# Nanobody mutations at the interface with a winged helix-turn-helix regulator

The target was a winged helix-turn-helix transcriptional regulator from Thermoprotei, or possibly one domain of it.

Target sequence: MTNIHVIPTVNISKKSYQTKFNMPRRQTDKVFERKEQIIEFLKKYGELTTSRLIQLTGLSHSQIFYVLKLLEKENIIKEVKRGKIAYWKLVEAKEA

Starting nanobody (VHH), numbered sequentially along the chain: EVQLVESGGGLVQAGGSLRLSCVASGIIDDNDIMAWYRQPPGNERDWVATIEDDETMYADSVKGRFTVSRDNAKNTLYLQMNSLEPEDTATYYCWDFDEDIWGQGTLVTVSS

Modelled complex:
């Protein structure tokens, strides 16, 4: 009940909407939203190609490439090859 | 509305240097994400370098030889290219993340 209404997703959407109206959106905020979207897709689907991420996000090839490179630089995602096809996945938690 | 115009390309000997410029017709601020790409003859467009604020990223093939920088007062993005190799021959493009726009490109030819 309240878990679907958890509302962190809805609240996040409303907060993003409200942030847009209350003060100018910074470019960093836009990138943050796109980064979070990609992370959520990778949590949901496991591994995704760049082409699939483009389809899911609506970003251009250049835009998605930048966000993916940024996430890779931050060690949040990594590229994994399966045959000739490259996939992106979340970096597993660091082993202690 | 924003337009990007690259310049500074030309013919250079291997080992030489060039500085490319990309002038934007609109307002650019420190938070804008901009990048250089290049398209070698007969090949796909490849990422070269990106700048956001003071943070820079480089493709492995150019790291240590190329430097991206920005002068916001002049609405200009730069690419300093040193130790040029024939493999650097390409049309170089300036790109803006938010608008997803490209300049028309400037040709760099590196001869051996």
């Amino acid at each position: 009940m309240t878990n679907i209404h958890v509302i962190p997703t809805v609240n996040i959407s409303k907060k993003s909407y409200q942030t847009k109206f209350n003060m100018p959106r910074r470019q960093t905020d836009k990138v943050f939203e796109r980064k979070e979207q990609i992370i959520e897709f990778l949590k949901k689907y496991g591994e995704l190609t760049t082409s699939r991420l483009i389809q899911l996000t609506g970003l251009s090839h250049s835009q998605i490439f930048y966000v993916l490179k940024l996430l890779e630089k931050e060690n949040i995602i990594k590229e994994v090859k399966r045959g000739k096809i490259a996939y992106w996945k979340l970096v597993e938690a660091k082993e202690a | 509305e924003v337009q990007l115009v690259e310049s500074g390309g030309g013919l250079v000997q291997a080992g030489g240097s060039l500085r490319l410029s990309c002038v934007a017709s609109g307002i650019i601020d420190d938070n804008d994400i901009m990048a250089w790409y290049r398209q070698p003859p007969g090949n796909e467009r490849d990422w070269v370098a990106t700048i956001e604020d003071d943070e820079t990223m480089y493709a492995d093939s150019v790291k240590g030889r190329f430097t991206v920088s920005r002068d916001n007062a002049k609405n200009t993005l730069y690419l300093q290219m040193n130790s040029l190799e024939p493999e650097d021959t390409a049309t170089y493009y300036c790109w803006d993340f938010d608008e997803d726009i490209w300049g028309q490109g400037t040709l760099v030819t590196v001869s051996s």

All structures and binding outcomes here were predicted in silico, and none was measured.

## The CDR3 loop

Round 1 introduced F97L into the starting design, the first baseline. Binder Phe97 had packed against target Val31, Gln63, Tyr66 and Val67, with a backbone hydrogen bond to Gln63. Swapping in leucine gave a weaker predicted binder. No reliable pose emerged, and the smaller, non-aromatic side chain may have underfilled this largely hydrophobic patch.

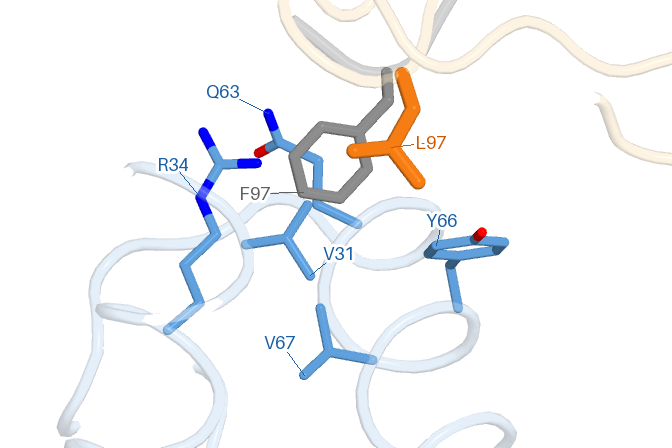
F97L beside target Val31, Gln63, Tyr66 and Val67, with the old side chain in gray, the new one in orange and target residues in blue. Only one of the repeated predictions is pictured each time, with dashes for its possible hydrogen bonds; a bond that most other predictions lack is treated as absent in the text.

Round 2 combined W95T+D100Y. Binder Trp95 had rested on target Ser62, Gln63 and Tyr66, while binder Asp100 hydrogen-bonded to target Ser60 and touched Gln63. With both mutations, the complex was predicted to be far less stable. The binder could not be placed with confidence. Either losing the broad indole or replacing a small acid with a ring could have been responsible.

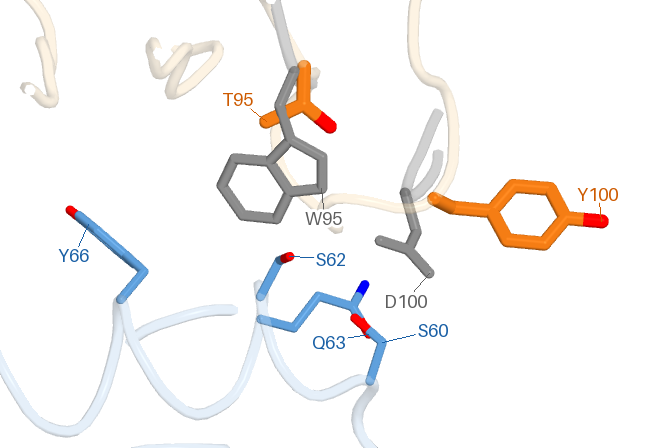
W95T+D100Y laid onto the baseline pose, near target Ser60, Ser62, Gln63 and Tyr66.

Round 3 tested D98H. Binder Asp98 had packed against and hydrogen-bonded to target Gln27, and formed a salt bridge with Lys30. The variant was judged a probably worse binder. Its pose was uncertain, but a bulky ring without negative charge was plausibly a poor neighbor for the lysine.

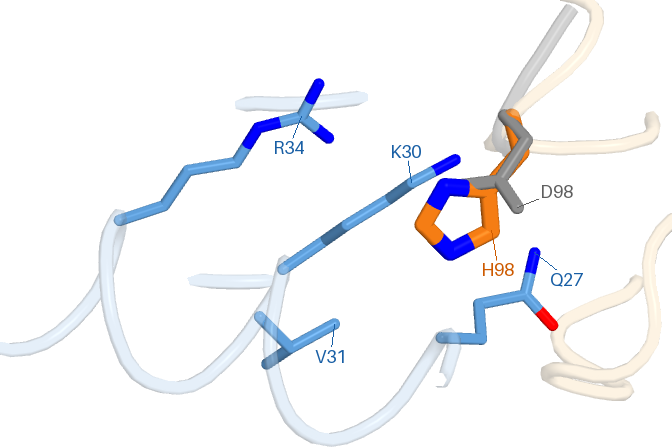
D98H laid onto the baseline pose, near target Gln27 and Lys30.

## The CDR1 and CDR2 flanks and the CDR3 contacts

Round 4 paired D32T+E52Q. Binder Asp32 in CDR1 had leaned on target Gln27, and binder Glu52 in CDR2 had hydrogen-bonded to target Tyr66. Once both mutations were in the sequence, predicted affinity was higher, and the variant became the baseline. Both contacts persisted, and binder Thr32 added a backbone hydrogen bond to target Gln27, although binder Asp98 lost its own bond to that residue. The new bond or the removal of two charges may have helped, but neither mutation was tested alone.

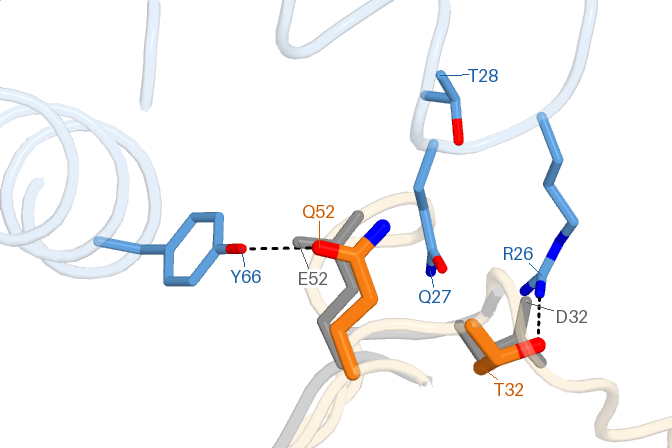
D32T+E52Q with target Arg26, Gln27, Thr28 and Tyr66.

Round 5 made D100F, replacing the binder aspartate that bonded to target Ser60 and touched Gln63. When it was introduced, predicted binding declined sharply. No dependable pose was found. Phenylalanine could not accept the serine's hydrogen bond and probably suited this polar spot poorly.

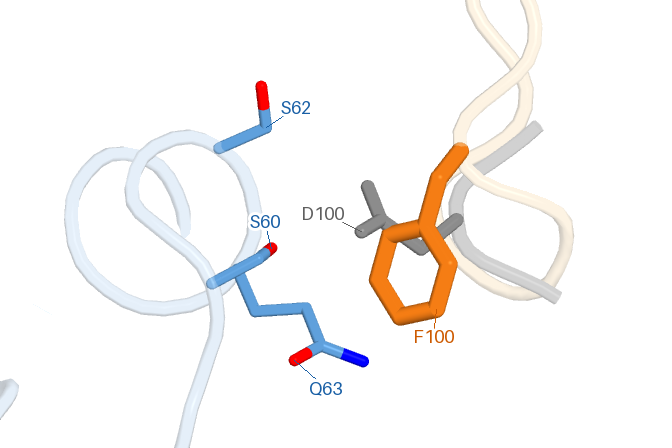
D100F with target Ser60, Ser62 and Gln63.

Round 6 tested F97Y, adding a hydroxyl to the binder ring that lay against target Val31, Gln63, Tyr66 and Val67. The predicted interaction benefited greatly, and the mutation was carried forward. Binder Tyr97 kept the phenylalanine's contacts and also reached target Gln27 and Thr28. Nearby, binder Asp29 gained a salt bridge with target Arg26. Binder Ile33 traded a backbone bond to target Gln27 for packing on Thr28, and binder Asp98 traded packing on target Gln27 for a bond to its backbone. Tyrosine apparently preserved the aromatic fit while offering a polar tip to the edge of the patch.

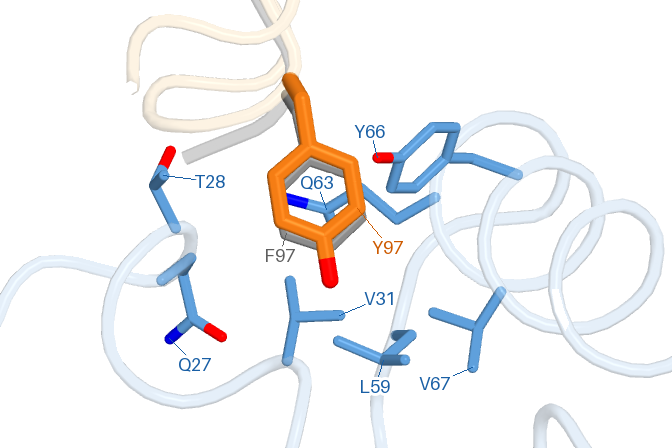
F97Y among target Gln27, Thr28, Val31, Gln63, Tyr66 and Val67.

Round 7 made Y97N, replacing the binder tyrosine that spanned target Gln27, Thr28, Val31, Gln63, Tyr66 and Val67. Swapping in asparagine left a much weaker predicted binder. Its placement was unresolved, suggesting that polarity without the ring was not enough.

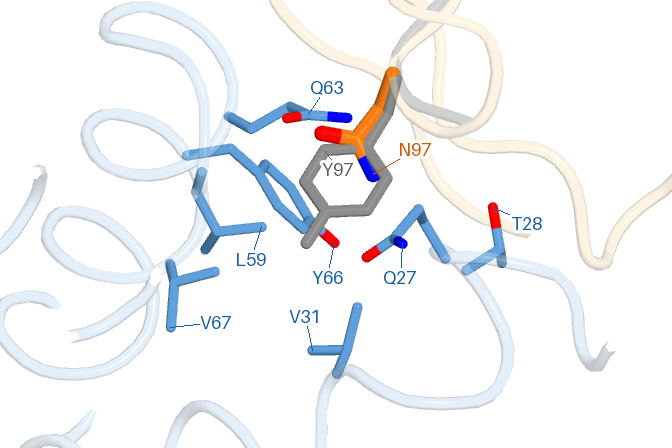
Y97N laid onto the baseline pose, near target Val31, Gln63, Tyr66 and Val67.

## The target's Arg26 to Lys30 segment and the adjoining helical face

Round 8 tested D98N. In this baseline, binder Asp98 packed and formed a salt bridge with target Arg26, and bonded to the backbone of Gln27 and Thr28. With asparagine there, the complex was predicted to be about as stable as before, and the baseline was retained. Binder Asn98 only packed against target Gln27. Also lost were the links from binder Asp29, Ile33 and Gln52 to target Arg26, Thr28 and Tyr66, respectively. The contacts did not explain why these losses cost so little.

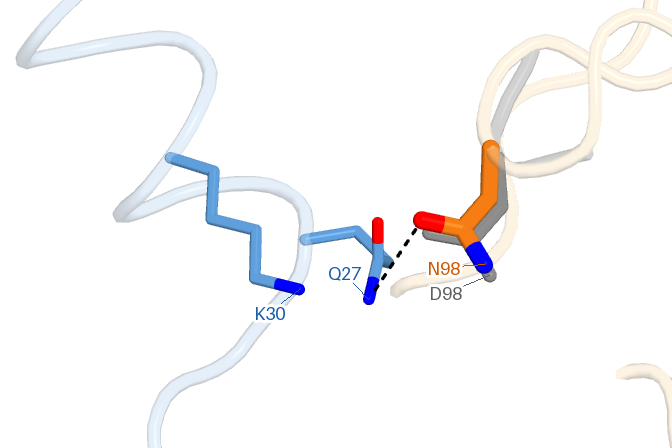
D98N near target Gln27 and Lys30, with the old binder laid onto the new pose.

Round 9 made D29E in CDR1, where binder Asp29 formed a salt bridge with target Arg26. The change was assessed as probably neutral for binding and was not kept. Binder Glu29 merely grazed the arginine, which suggested that this bridge contributed little.

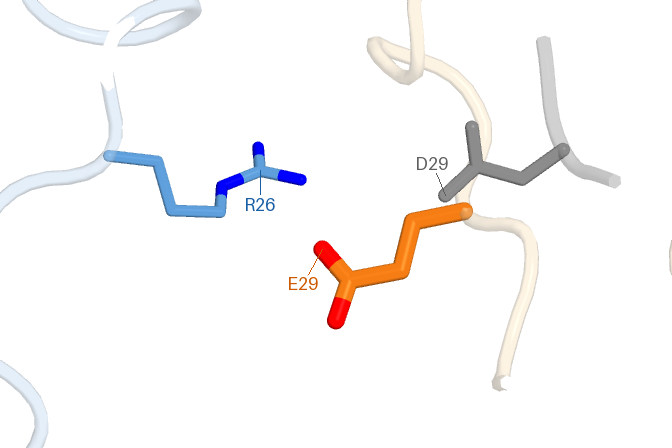
D29E beside target Arg26.

Round 10 combined M57I+Y97T. Binder Met57 in CDR2 had lain along target Tyr66, Lys69, Leu70 and Lys73, and binder Tyr97 had covered the patch around target Val31 and Val67. With both in place, predicted affinity was far lower. No trustworthy pose resulted. Loss of the ring could have sufficed, given the other substitutions at position 97, so the effect of M57I remained unknown.

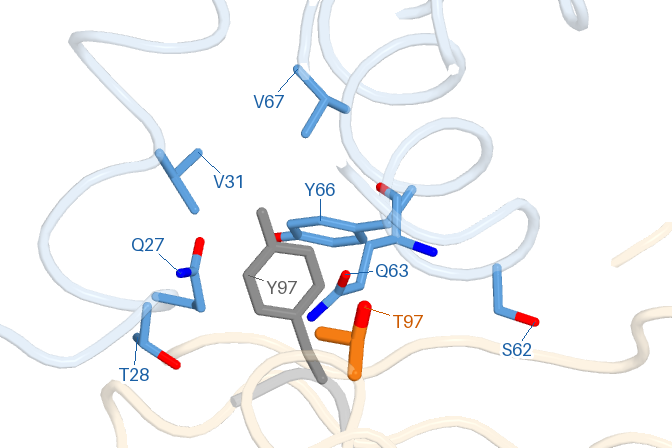
Y97T laid onto the baseline pose, near target Val31, Gln63, Tyr66 and Val67.

Round 11 tested N31Q in CDR1, where binder Asn31 only brushed target Thr28. On its introduction, predicted binding held steady, and the baseline stayed as it was. Binder Gln31 made marginal contact with target Arg26 and Thr28, so the longer amide seemed to find no firm partner.

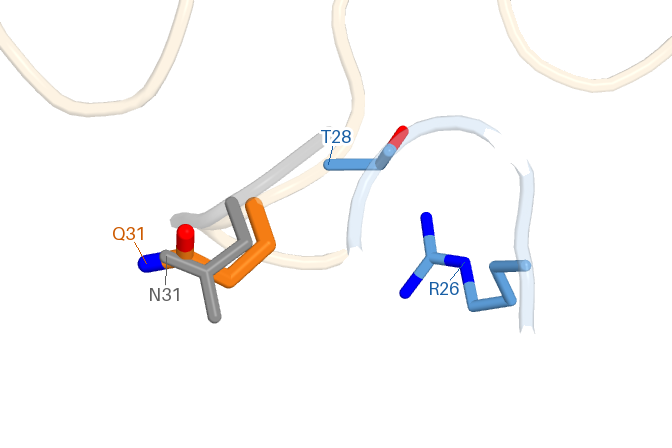
N31Q beside target Arg26 and Thr28.

Round 12 made D98E, lengthening the binder acid that engaged target Arg26 and the backbone of Gln27 and Thr28. The modelled interaction benefited, and this variant became the baseline. Binder Glu98 packed on target Gln27 and formed a salt bridge with Lys30. Binder Asn31 now packed against target Arg26 and Gln27 and bonded to the Gln27 backbone. The three contacts lost elsewhere with D98N disappeared here too. The extra methylene may have favored pairing with the lysine, leaving room for CDR1 beside the arginine.

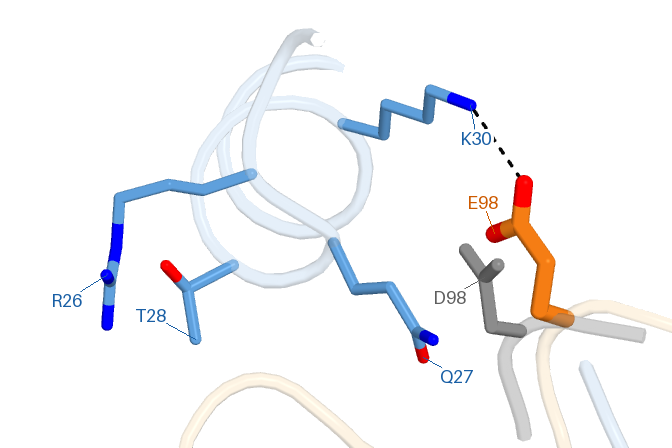
D98E with target Arg26, Gln27, Thr28 and Lys30.

Round 13 paired N31P+Y97I. Binder Asn31 had held target Arg26 and Gln27, while binder Tyr97 now packed on target Val31, Gln63, Tyr66 and Val67. The double swap produced a far weaker predicted binder. The pose was too uncertain to interpret. Proline lacked the hydrogen-bonding amide side chain and isoleucine lacked the ring, and their effects could not be separated.

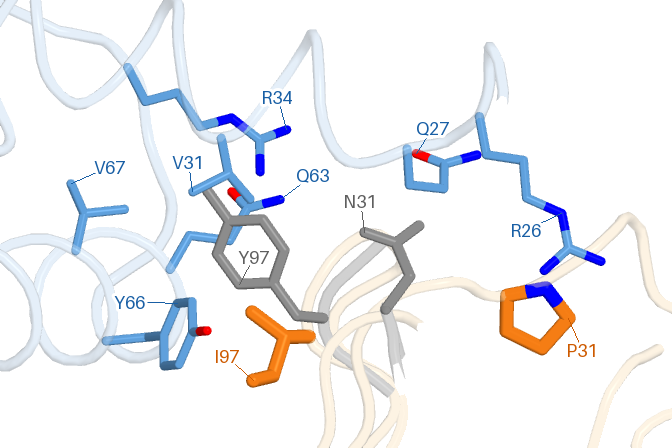
N31P+Y97I with target Arg26, Gln27, Val31, Gln63, Tyr66 and Val67.

Round 14 made the reversion Y97F, removing the hydroxyl from the binder ring seated on target Val31, Gln63, Tyr66 and Val67. The resulting complex was predicted to be much less stable. Binder Phe97 kept the same contacts, including the backbone bond to target Gln63. However, binder Asn31 lost its hold on target Gln27, and binder Gln52 lost its packing on target Thr28. The hydroxyl had no identified hydrogen bond, so it may have acted indirectly by positioning the neighboring loops.

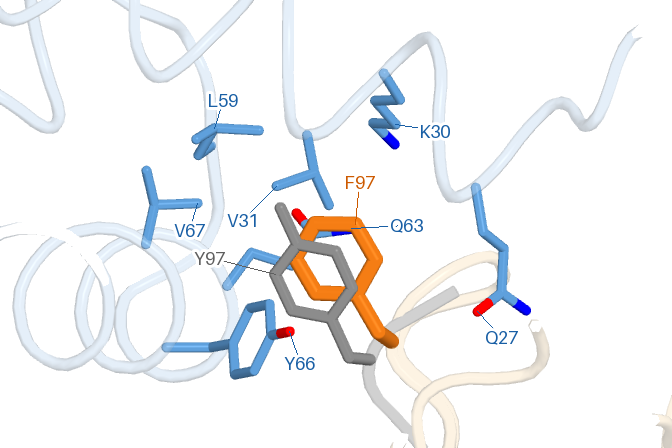
Y97F among target Gln27, Val31, Gln63, Tyr66 and Val67.

Round 15 tested N31D, placing a charge on the binder residue that packed against target Arg26 and Gln27 and bonded to the Gln27 backbone. The variant was rated a probably better binder and became the baseline. Binder Asp31 retained those contacts and added a salt bridge with target Arg26 and hydrogen bonds to both the backbone and side chain of Thr28. A carboxylate of nearly the same shape as the amide appeared well matched to this cluster of donors.

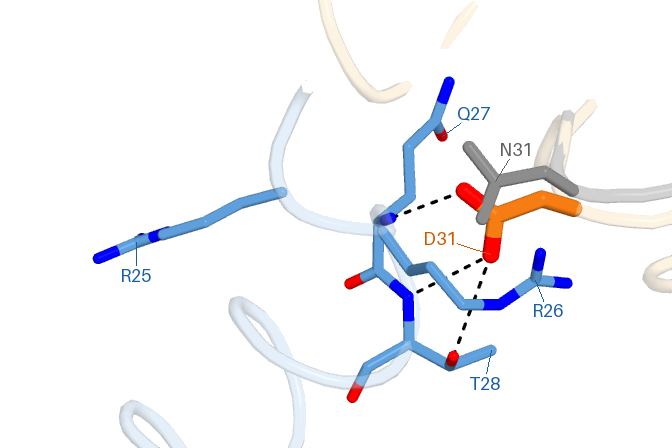
N31D with target Arg26, Gln27 and Thr28.

Round 16 made D100S, where binder Asp100 still bonded to target Ser60 and touched Gln63. Once serine was in the sequence, predicted affinity was much lower. No convincing pose was obtained. Because a small polar residue fared badly, as the aromatic ones had, the position probably needed the carboxylate's charge or geometry.

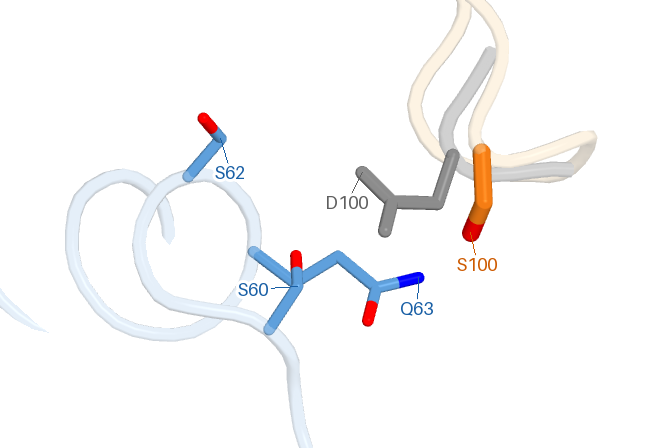
D100S laid onto the baseline pose, near target Ser60, Ser62 and Gln63.

Round 17 tested D31H, replacing the binder aspartate that engaged target Arg26, Gln27 and Thr28. With histidine introduced, predicted binding declined steeply. Binder His31 only skimmed target Gln27 and Thr28, while binder Gln52 left Thr28 and regained its bond to target Tyr66. The larger, mostly neutral ring apparently could not replace the salt bridge and hydrogen bonds.

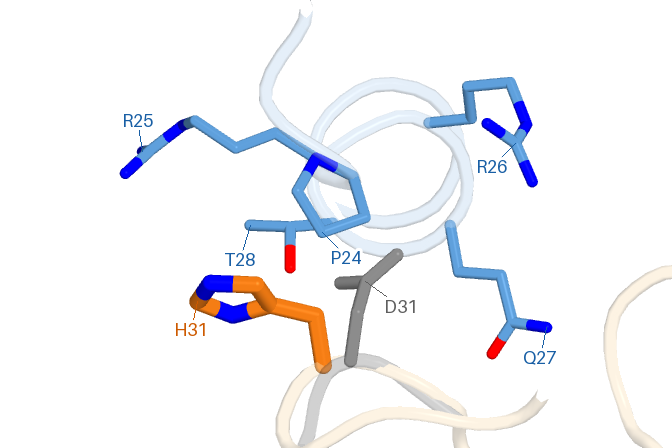
D31H with target Arg26, Gln27 and Thr28.

## The interface as a whole

The best design was that of round 15, carrying N31D+D32T+E52Q+F97Y+D98E. It had a confidently modelled interface and was predicted to bind far better than the starting nanobody.

Final sequence: EVQLVESGGGLVQAGGSLRLSCVASGIIDDDTIMAWYRQPPGNERDWVATIQDDETMYADSVKGRFTVSRDNAKNTLYLQMNSLEPEDTATYYCWDYEEDIWGQGTLVTVSS

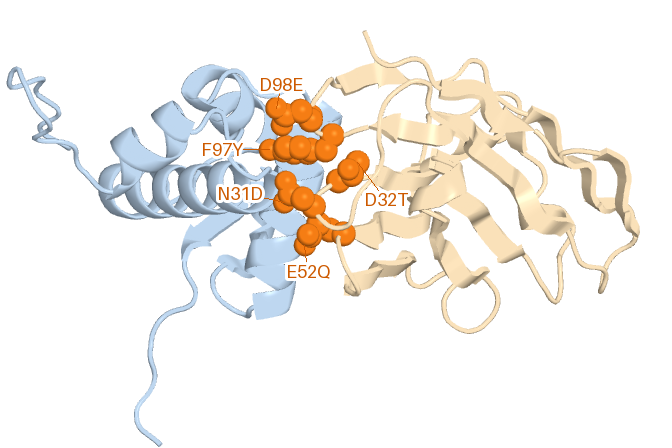
The final complex, with the target in pale blue, the binder in pale orange and side chains that differ from the start as orange spheres.

The predictions favored tyrosine at binder position 97, packed against target Val31, Gln63, Tyr66 and Val67. Around it they favored three acids on the binder: Asp31 for target Arg26, Gln27 and Thr28, Glu98 for target Lys30, and Asp100 for target Ser60. Charge alone seemed an incomplete guide, since aspartate and asparagine performed alike at position 98, and the bridge from position 29 appeared dispensable.

Binder Thr32 and Gln52 were supported only as a pair. Binder Ile33, Trp47, Thr50, Met57, Trp95 and Trp102 packed along the target helix from Ser62 to Lys73, and binder Glu55 paired with target Lys73. None of these was varied alone, so their preferences remained open.

The predictions argued against giving up either the ring or the hydroxyl at binder position 97, against histidine at 31 or 98, and against an aromatic residue or serine at 100.